Engineer: The target is Stage V sporulation protein S: MEVLKVSAKSNPNSVAGALAGVLREKGCAEMQAIGAGALNQAVKAVAIARGFVAPSGVDLICIPAFTDILIDGEERTAIKLIVEPR

The starting nanobody, numbered sequentially along its chain, is: QVQLQESGGGLVQPGGSLRLSCAASGFTFSDYHMSWVRQAPGEGREWVSYIYAGGSFTWYADSVKGRFTIARDNVKNTLYLLMDSLKSDDTAVYYCARARSYILIPPDDDDVDVWGQGTQVTVSS

This is the structural model for those sequences.
């Protein structure tokens, strides 16, 4: 599963382009976001990517889940978004 | 044994063009996302462009968008950067870089696990 890391500073259009590319090549993707700002950008990117892939007949779904990651030896809770075609 | 070897740099006039090449060896090139990073004298590193392992997705910094084209040939294990409409601000050492297994756009310093030696590009009249 290809992983896209998203931050509060990420540009949603750029992330959406990457997401569409991953979906084209691998069929599914995982996004990881820590905190509300990053999650906002991740969800926006999914919404934008739906427009990029719609001409190909693809309809995306997004499944959120919690995941734990280590940052500087400290465990942080992140949201992962599993993105795949319906 | 993992190696990235850049070539194609040089001196060019403003408005000119160059093609950079990066020959990859010691790993399965087609499995890795790749990028070009540049560093001007006395400056930090600037991520120029990024290409997905399969080649279907590319990203460019705003400073080069519309002028530079990243490409890869997974048969020849070669990464390219086609640079058009060059400006003095493009003067830098250009590095070929192998990205880690995750995608971060825009990339940061931790996104790269193998660096090339760099090739100098100088845009001057």
């Amino acid at each position: 599963m290809e992983v896209l890391k998203v931050s509060a500073k990420s540009n949603p259009n750029s992330v959406a382009g990457a997401l569409a590319g991953v979906l084209r090549e691998k069929g599914c993707a995982e996004m990881q976001a820590i905190g509300a700002g990053a999650l906002n950008q991740a969800v926006k990117a999914v919404a934008i990517a739906r427009g990029f892939v719609a001409p190909s007949g693809v309809d995306l779904i997004c499944i959120p889940a919690f995941t734990d990651i280590l940052i500087d030896g400290e465990e942080r809770t992140a949201i992962k978004l599993i993105v795949e075609p319906r | 044994q993992v190696q990235l070897q850049e070539s194609g740099g040089g001196l060019v006039q403003p408005g000119g063009s160059l093609r950079l090449s990066c020959a990859a060896s010691g790993f399965t090139f087609s499995d890795y996302h790749m990028s070009w990073v540049r560093q001007a004298p006395g400056e930090g590193r600037e991520w120029v462009s990024y290409i997905y392992a399969g080649g279907s997705f590319t990203w460019y910094a705003d400073s080069v968008k519309g002028r530079f084209t990243i490409a890869r040939d997974n048969v020849k294990n070669t990464l390219y950067l086609l640079m058009d409409s060059l400006k003095s601000d493009d003067t830098a050492v250009y590095y070929c870089a192998r990205a880690r297994s995750y995608i971060l756009i825009p990339p940061d310093d931790d996104d790269v696990d193998v660096w090339g030696q760099g090739t100098q590009v100088t845009v001057s009249s």

Analyst: All structures and binding outcomes here are computational estimates, and none has been measured.

Engineer: What does p.His33Arg do in the binder's CDR1 loop?

Analyst: It is predicted to be harmful. Arginine is longer than histidine and more reliably positive, but neither design has a dependable pose to explain the result. The starting design remains the template, meaning the best so far.

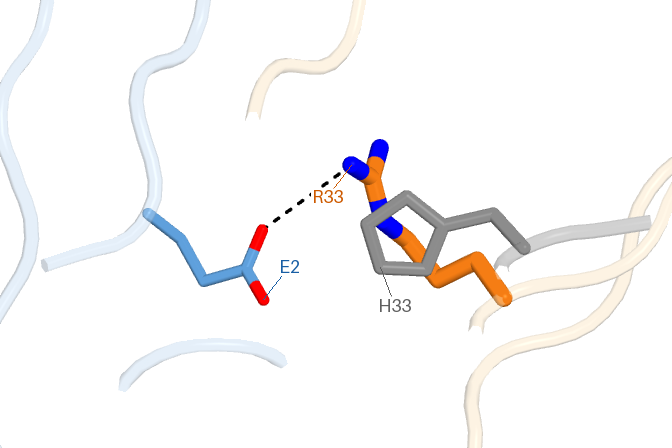
The p.His33Arg replacement near target Glu2, with the old side chain gray, the new one orange and target residues blue. Each close-up shows one of several predicted models, with close polar atoms joined by dashes; the description keeps to bonds found in a majority of the models.

Engineer: And lysine there, p.His33Lys?

Analyst: That is also inferior by the score. Neither long, positive side chain improves on histidine, though the placement is again too uncertain to say why.

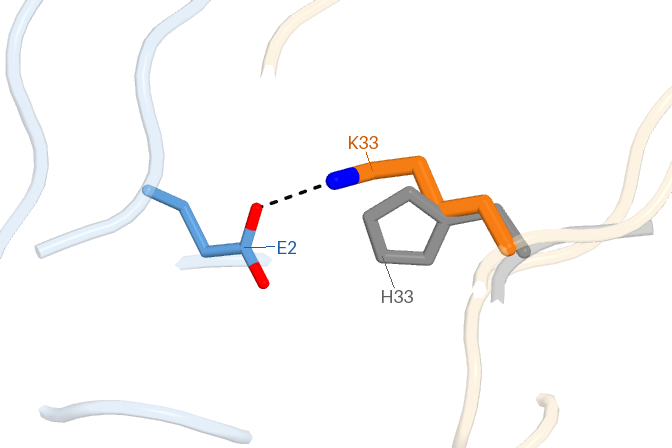
The p.His33Lys replacement with target Glu2.

Engineer: How does p.Tyr102Asp fare in CDR3?

Analyst: It is predicted to weaken binding. An aromatic ring gives way to a short acid, with no trustworthy contacts to compare.

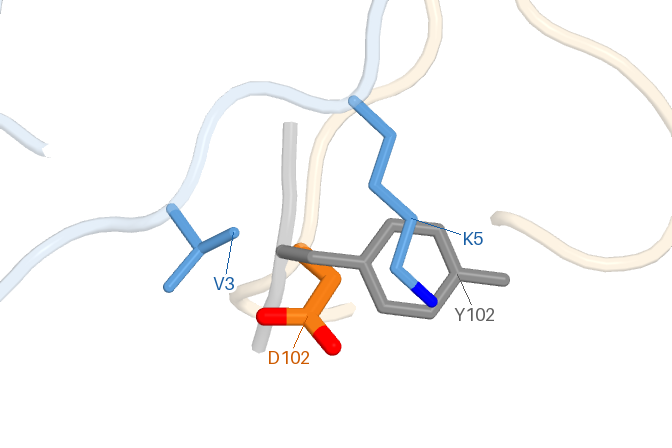
The p.Tyr102Asp replacement with target Val3 and Lys5.

Engineer: What about p.Phe57His in CDR2?

Analyst: The modelled interaction gets weaker. Histidine's ring is smaller and more polar, but without a settled pose the cause stays open.

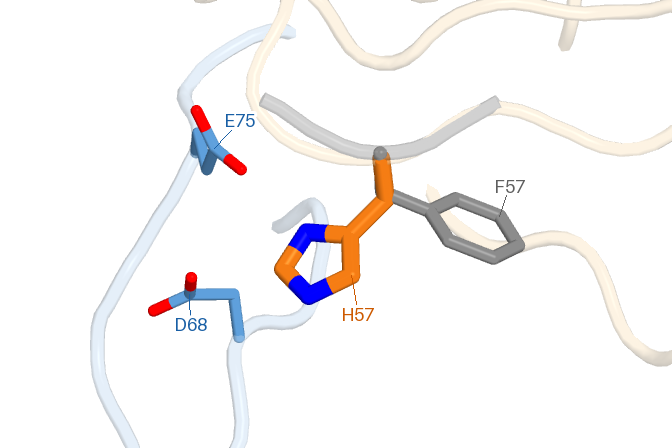
The p.Phe57His replacement with target Asp68 and Glu75, the old binder laid onto the new pose.

Engineer: What happens with p.Leu104Val in CDR3?

Analyst: It is predicted to strengthen binding greatly, and this variant becomes the template. The binder now has a credible pose, with its Val104 against Lys5 on a target strand. Valine is shorter than leucine and favors extended backbones, which may help the loop lie alongside that strand.

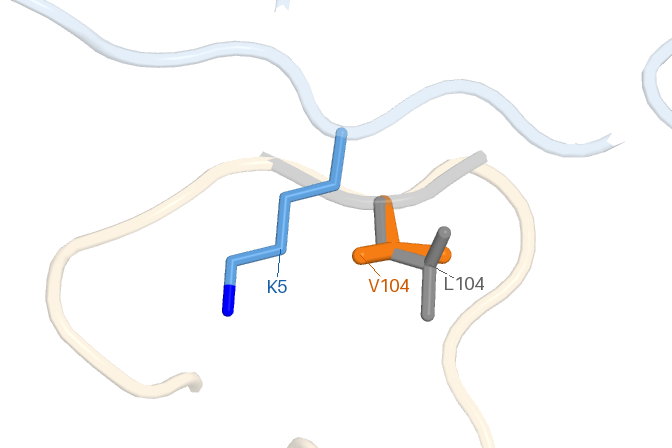
The p.Leu104Val replacement with target Lys5.

Engineer: And p.Gly54His in CDR2?

Analyst: This is predicted to be helpful, so the template now carries His54 along with Val104. Glycine only grazes Glu25 on the target's helix, whereas histidine rests against it. The ring probably adds contact surface polar enough to suit an acidic neighbor.

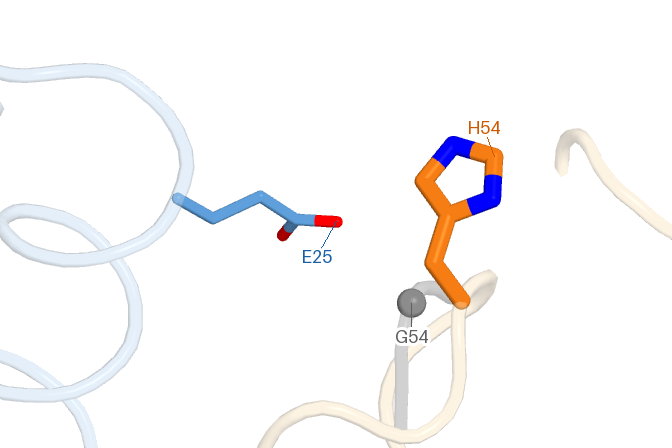
The p.Gly54His replacement with target Glu25.

Engineer: What does p.Gly55Ser do next door?

Analyst: It is predicted to be severely damaging. Binder Gly55 has no consistent target contact, yet serine leaves the pose uncertain. The loop may need a backbone bend that glycine makes easily, but the contacts cannot establish that.

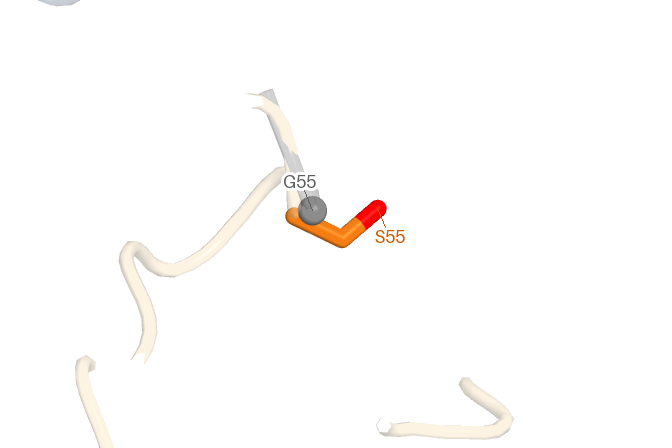
The p.Gly55Ser replacement, with no target residue close enough to draw.

Engineer: How about an acid in CDR1, p.His33Asp?

Analyst: The modelled interaction gets much weaker. In the template, His33 hydrogen-bonds to Glu2 in a target loop; with aspartate, no reliable pose emerges. Facing one negative charge with another plausibly trades that bond for repulsion.

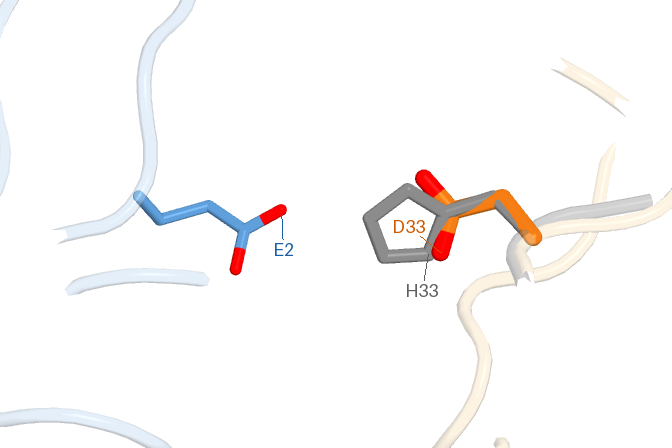
The p.His33Asp replacement with target Glu2, the variant laid onto the earlier design's pose.

Engineer: What comes of p.Ser56His in CDR2?

Analyst: It is far inferior by the score. Binder Ser56 sits against target Glu25 and hydrogen-bonds to it, while the variant cannot be placed with confidence. A ring may be too bulky where a small hydroxyl fits.

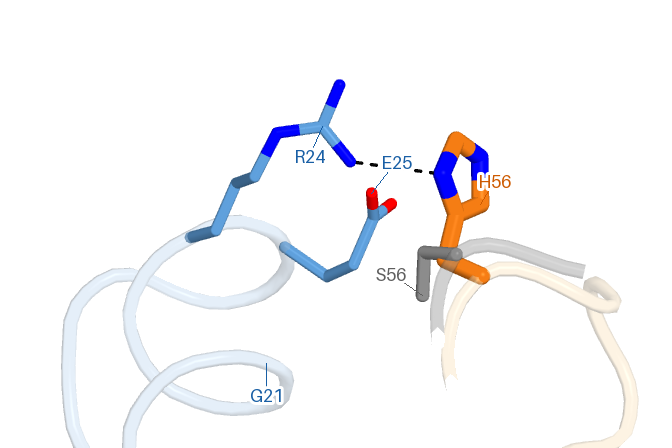
The p.Ser56His replacement with target Gly21, Arg24 and Glu25.

Engineer: And p.Phe57Ser?

Analyst: That is predicted to be very harmful. Binder Phe57 covers Gly17 and Ala18 of the target helix, and with serine the pose becomes doubtful. Such small residues likely leave a flat patch that suits a broad hydrophobic ring, which also fits histidine's earlier result here.

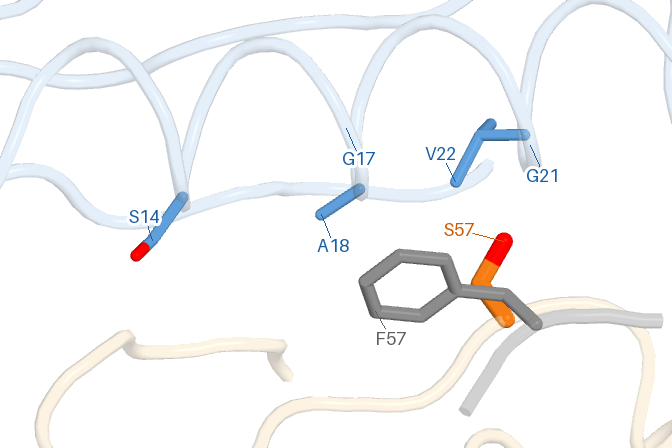
The p.Phe57Ser replacement with target Ser14, Gly17, Ala18, Gly21 and Val22.

Engineer: How does p.Ser56Arg compare with the template?

Analyst: It is predicted to weaken binding sharply. Arginine could in principle pair with target Glu25, but no dependable arrangement replaces serine's hydrogen bond. Together with histidine, this suggests that small size matters more here than complementary charge.

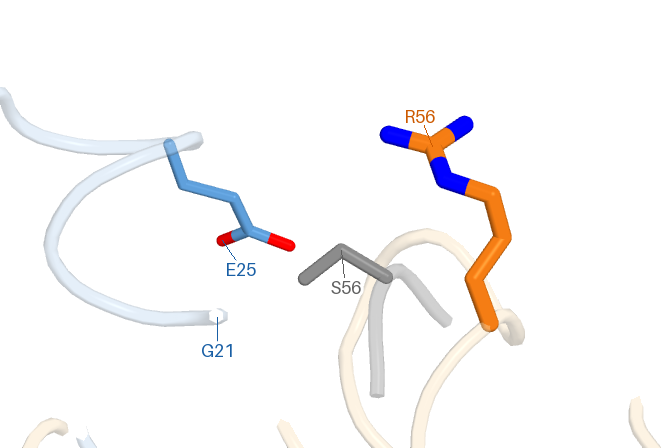
The p.Ser56Arg replacement with target Gly21 and Glu25.

Engineer: What about p.Ile105Leu in CDR3?

Analyst: By the score, it is much inferior. Binder Ile105 brushes target Ser14 and Ala18; leucine brushes both, plus Ser10. These faint contacts do not explain so large a drop.

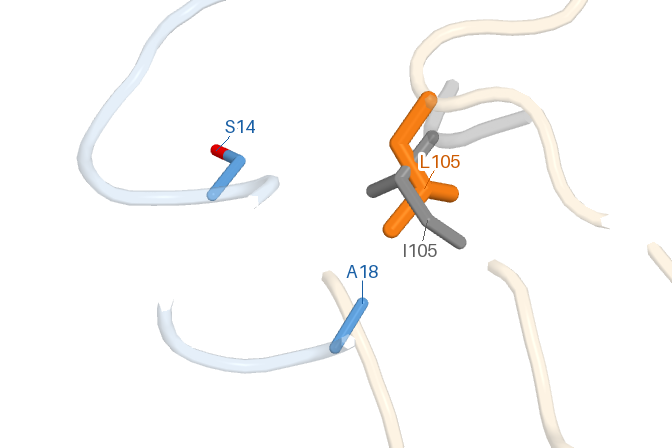
The p.Ile105Leu replacement with target Ser14 and Ala18.

Engineer: What does a different ring do, p.His54Tyr?

Analyst: It is predicted to be highly damaging. The template's His54 lies against target Glu25, but the tyrosine variant has no clear placement. Since histidine outranks both glycine and tyrosine, its intermediate size or its ability to take a positive charge may matter.

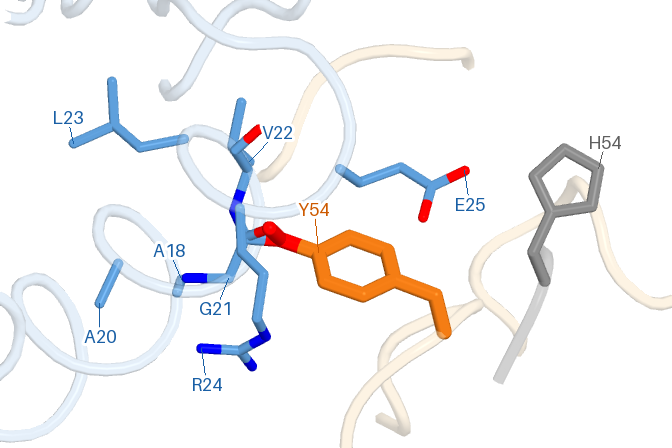
The p.His54Tyr replacement with target helix residues including Gly21, Arg24 and Glu25.

Engineer: And p.Ile105Met?

Analyst: The modelled interaction becomes far weaker. Isoleucine's light contacts with target Ser14 and Ala18 give way to an uncertain pose. Methionine and leucine both lack isoleucine's branch next to the backbone, so that branch may help hold CDR3 in shape.

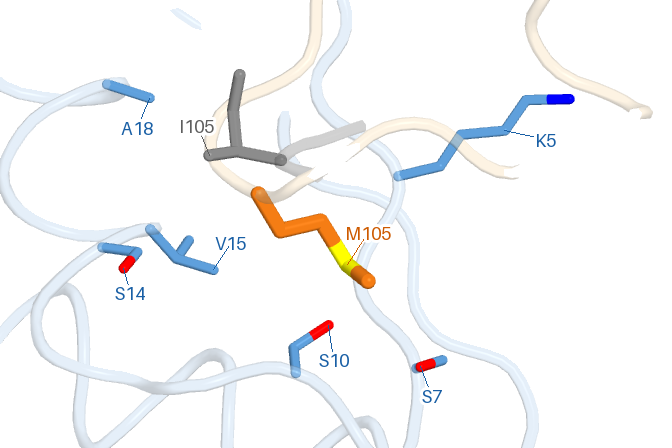
The p.Ile105Met replacement with target residues including Ser14 and Ala18, the variant laid onto the earlier design's pose.

Engineer: How does p.Tyr52Val fare in CDR2?

Analyst: It is predicted to be harmful. Binder Tyr52 lies against target Ala18, Gly21 and Val22 and hydrogen-bonds to the Ala18 backbone. Valine keeps no steady contact, probably because it is too short. Binder Asp110 also comes near target Asp72, which may add repulsion.

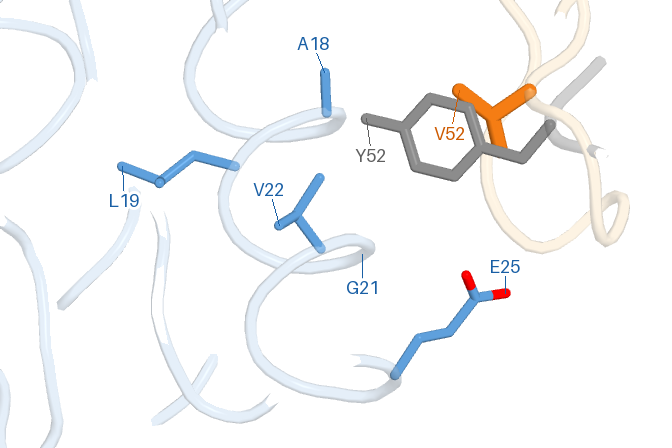
The p.Tyr52Val replacement with target residues including Ala18, Gly21 and Val22.

Engineer: What happens with p.Tyr102Lys?

Analyst: Predicted binding weakens greatly. Binder Tyr102 rests on Val3 and Lys5 of the target strand, and lysine leaves the pose unresolved. Aspartate also ranks below tyrosine here, so loss of the ring is a likelier shared cause than the sign of the charge.

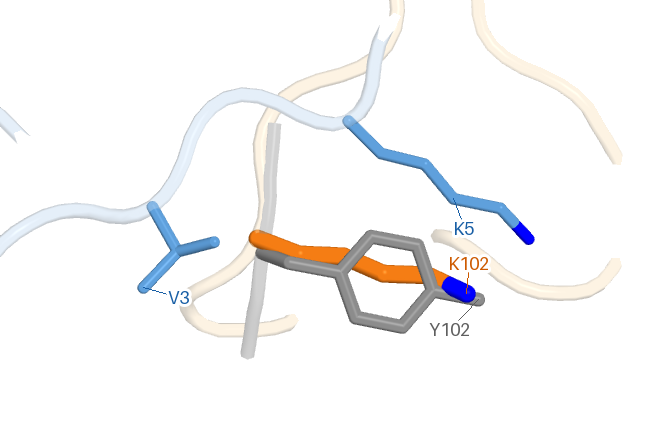
The p.Tyr102Lys replacement with target Val3 and Lys5.

Engineer: What about p.Tyr52Leu?

Analyst: It is predicted to be highly advantageous and joins the template. Leucine keeps only the contact with target Gly21, giving up tyrosine's hydrogen bond and wider reach. However, binder Ser56 now meets Gly21 and hydrogen-bonds to its backbone, and binder Phe57 extends to target Ser14. Leucine may let CDR2 settle closer than tyrosine allows, while still reaching the helix that valine misses.

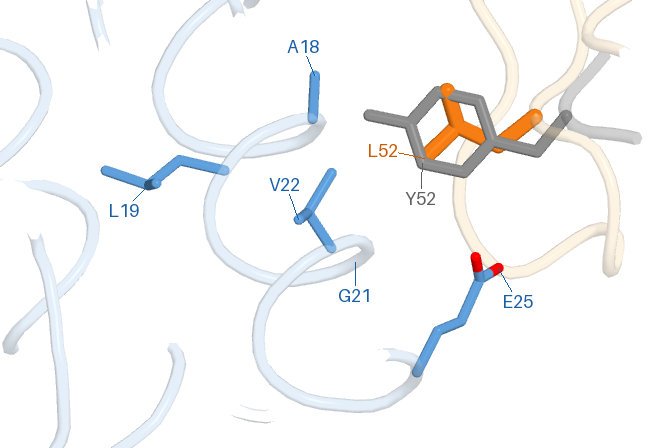
The p.Tyr52Leu replacement with target residues including Ala18, Gly21 and Val22.

Engineer: And p.His33Ala?

Analyst: The modelled interaction gets much weaker. Alanine loses the hydrogen bond to target Glu2. Binder Ser56 also loses its bond to target Gly21, and binder Ile103 and Ile105 stop packing against target Glu2 and Ser14, respectively. Binder Leu52 gains contacts with target Val22 and Glu25, and binder His54 a backbone hydrogen bond to Glu25, but these apparently do not compensate. His33 may help position both neighboring loops.

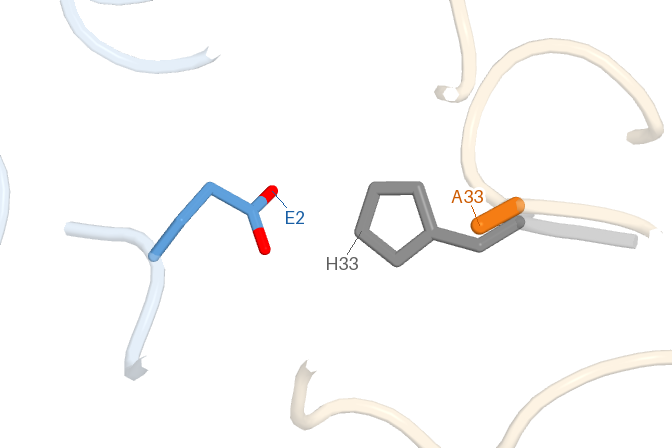
The p.His33Ala replacement with target Glu2.

Engineer: Which variant ranks best overall?

Analyst: The one carrying p.Tyr52Leu/p.Gly54His/p.Leu104Val, which has a confidently modelled interface and is far superior to the start by the score: QVQLQESGGGLVQPGGSLRLSCAASGFTFSDYHMSWVRQAPGEGREWVSYILAHGSFTWYADSVKGRFTIARDNVKNTLYLLMDSLKSDDTAVYYCARARSYIVIPPDDDDVDVWGQGTQVTVSS

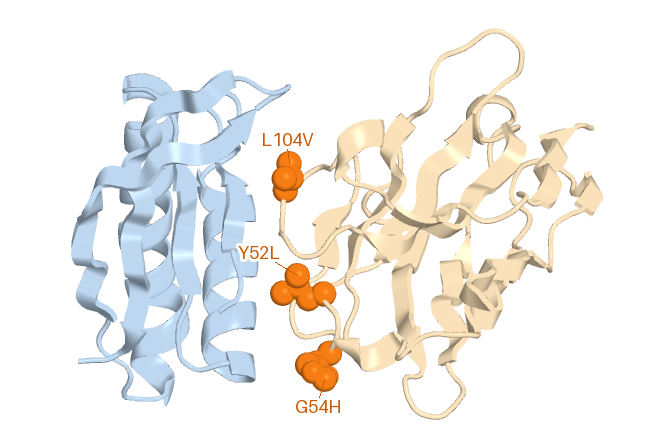
The final complex, with the target pale blue, the binder pale orange and side chains that differ from the start as orange spheres.

Engineer: What does this target want from a binder?

Analyst: The predictions favor engaging its strand and helix together. Along the strand, binder Ile103 forms backbone hydrogen bonds with target Val3 and Lys5 and lies against Glu2 and Leu4. Around it, the binder does best with aromatic Tyr102 and beta-branched Val104 and Ile105, the last reaching target Ser14.

On the helix, the favored binder residues are a medium-sized hydrophobic Leu52 over target Gly21, a broad Phe57 over Ser14, Gly17 and Ala18, and polar His54 and small Ser56 beside Glu25. Binder Gly55 is best kept, as is His33 for its hydrogen bond to target Glu2.

The predictions argue against charged residues or alanine at binder position 33, valine at 52, tyrosine at 54, bulk at 56, smaller polar residues at 57, charge at 102, and leucine or methionine at 105.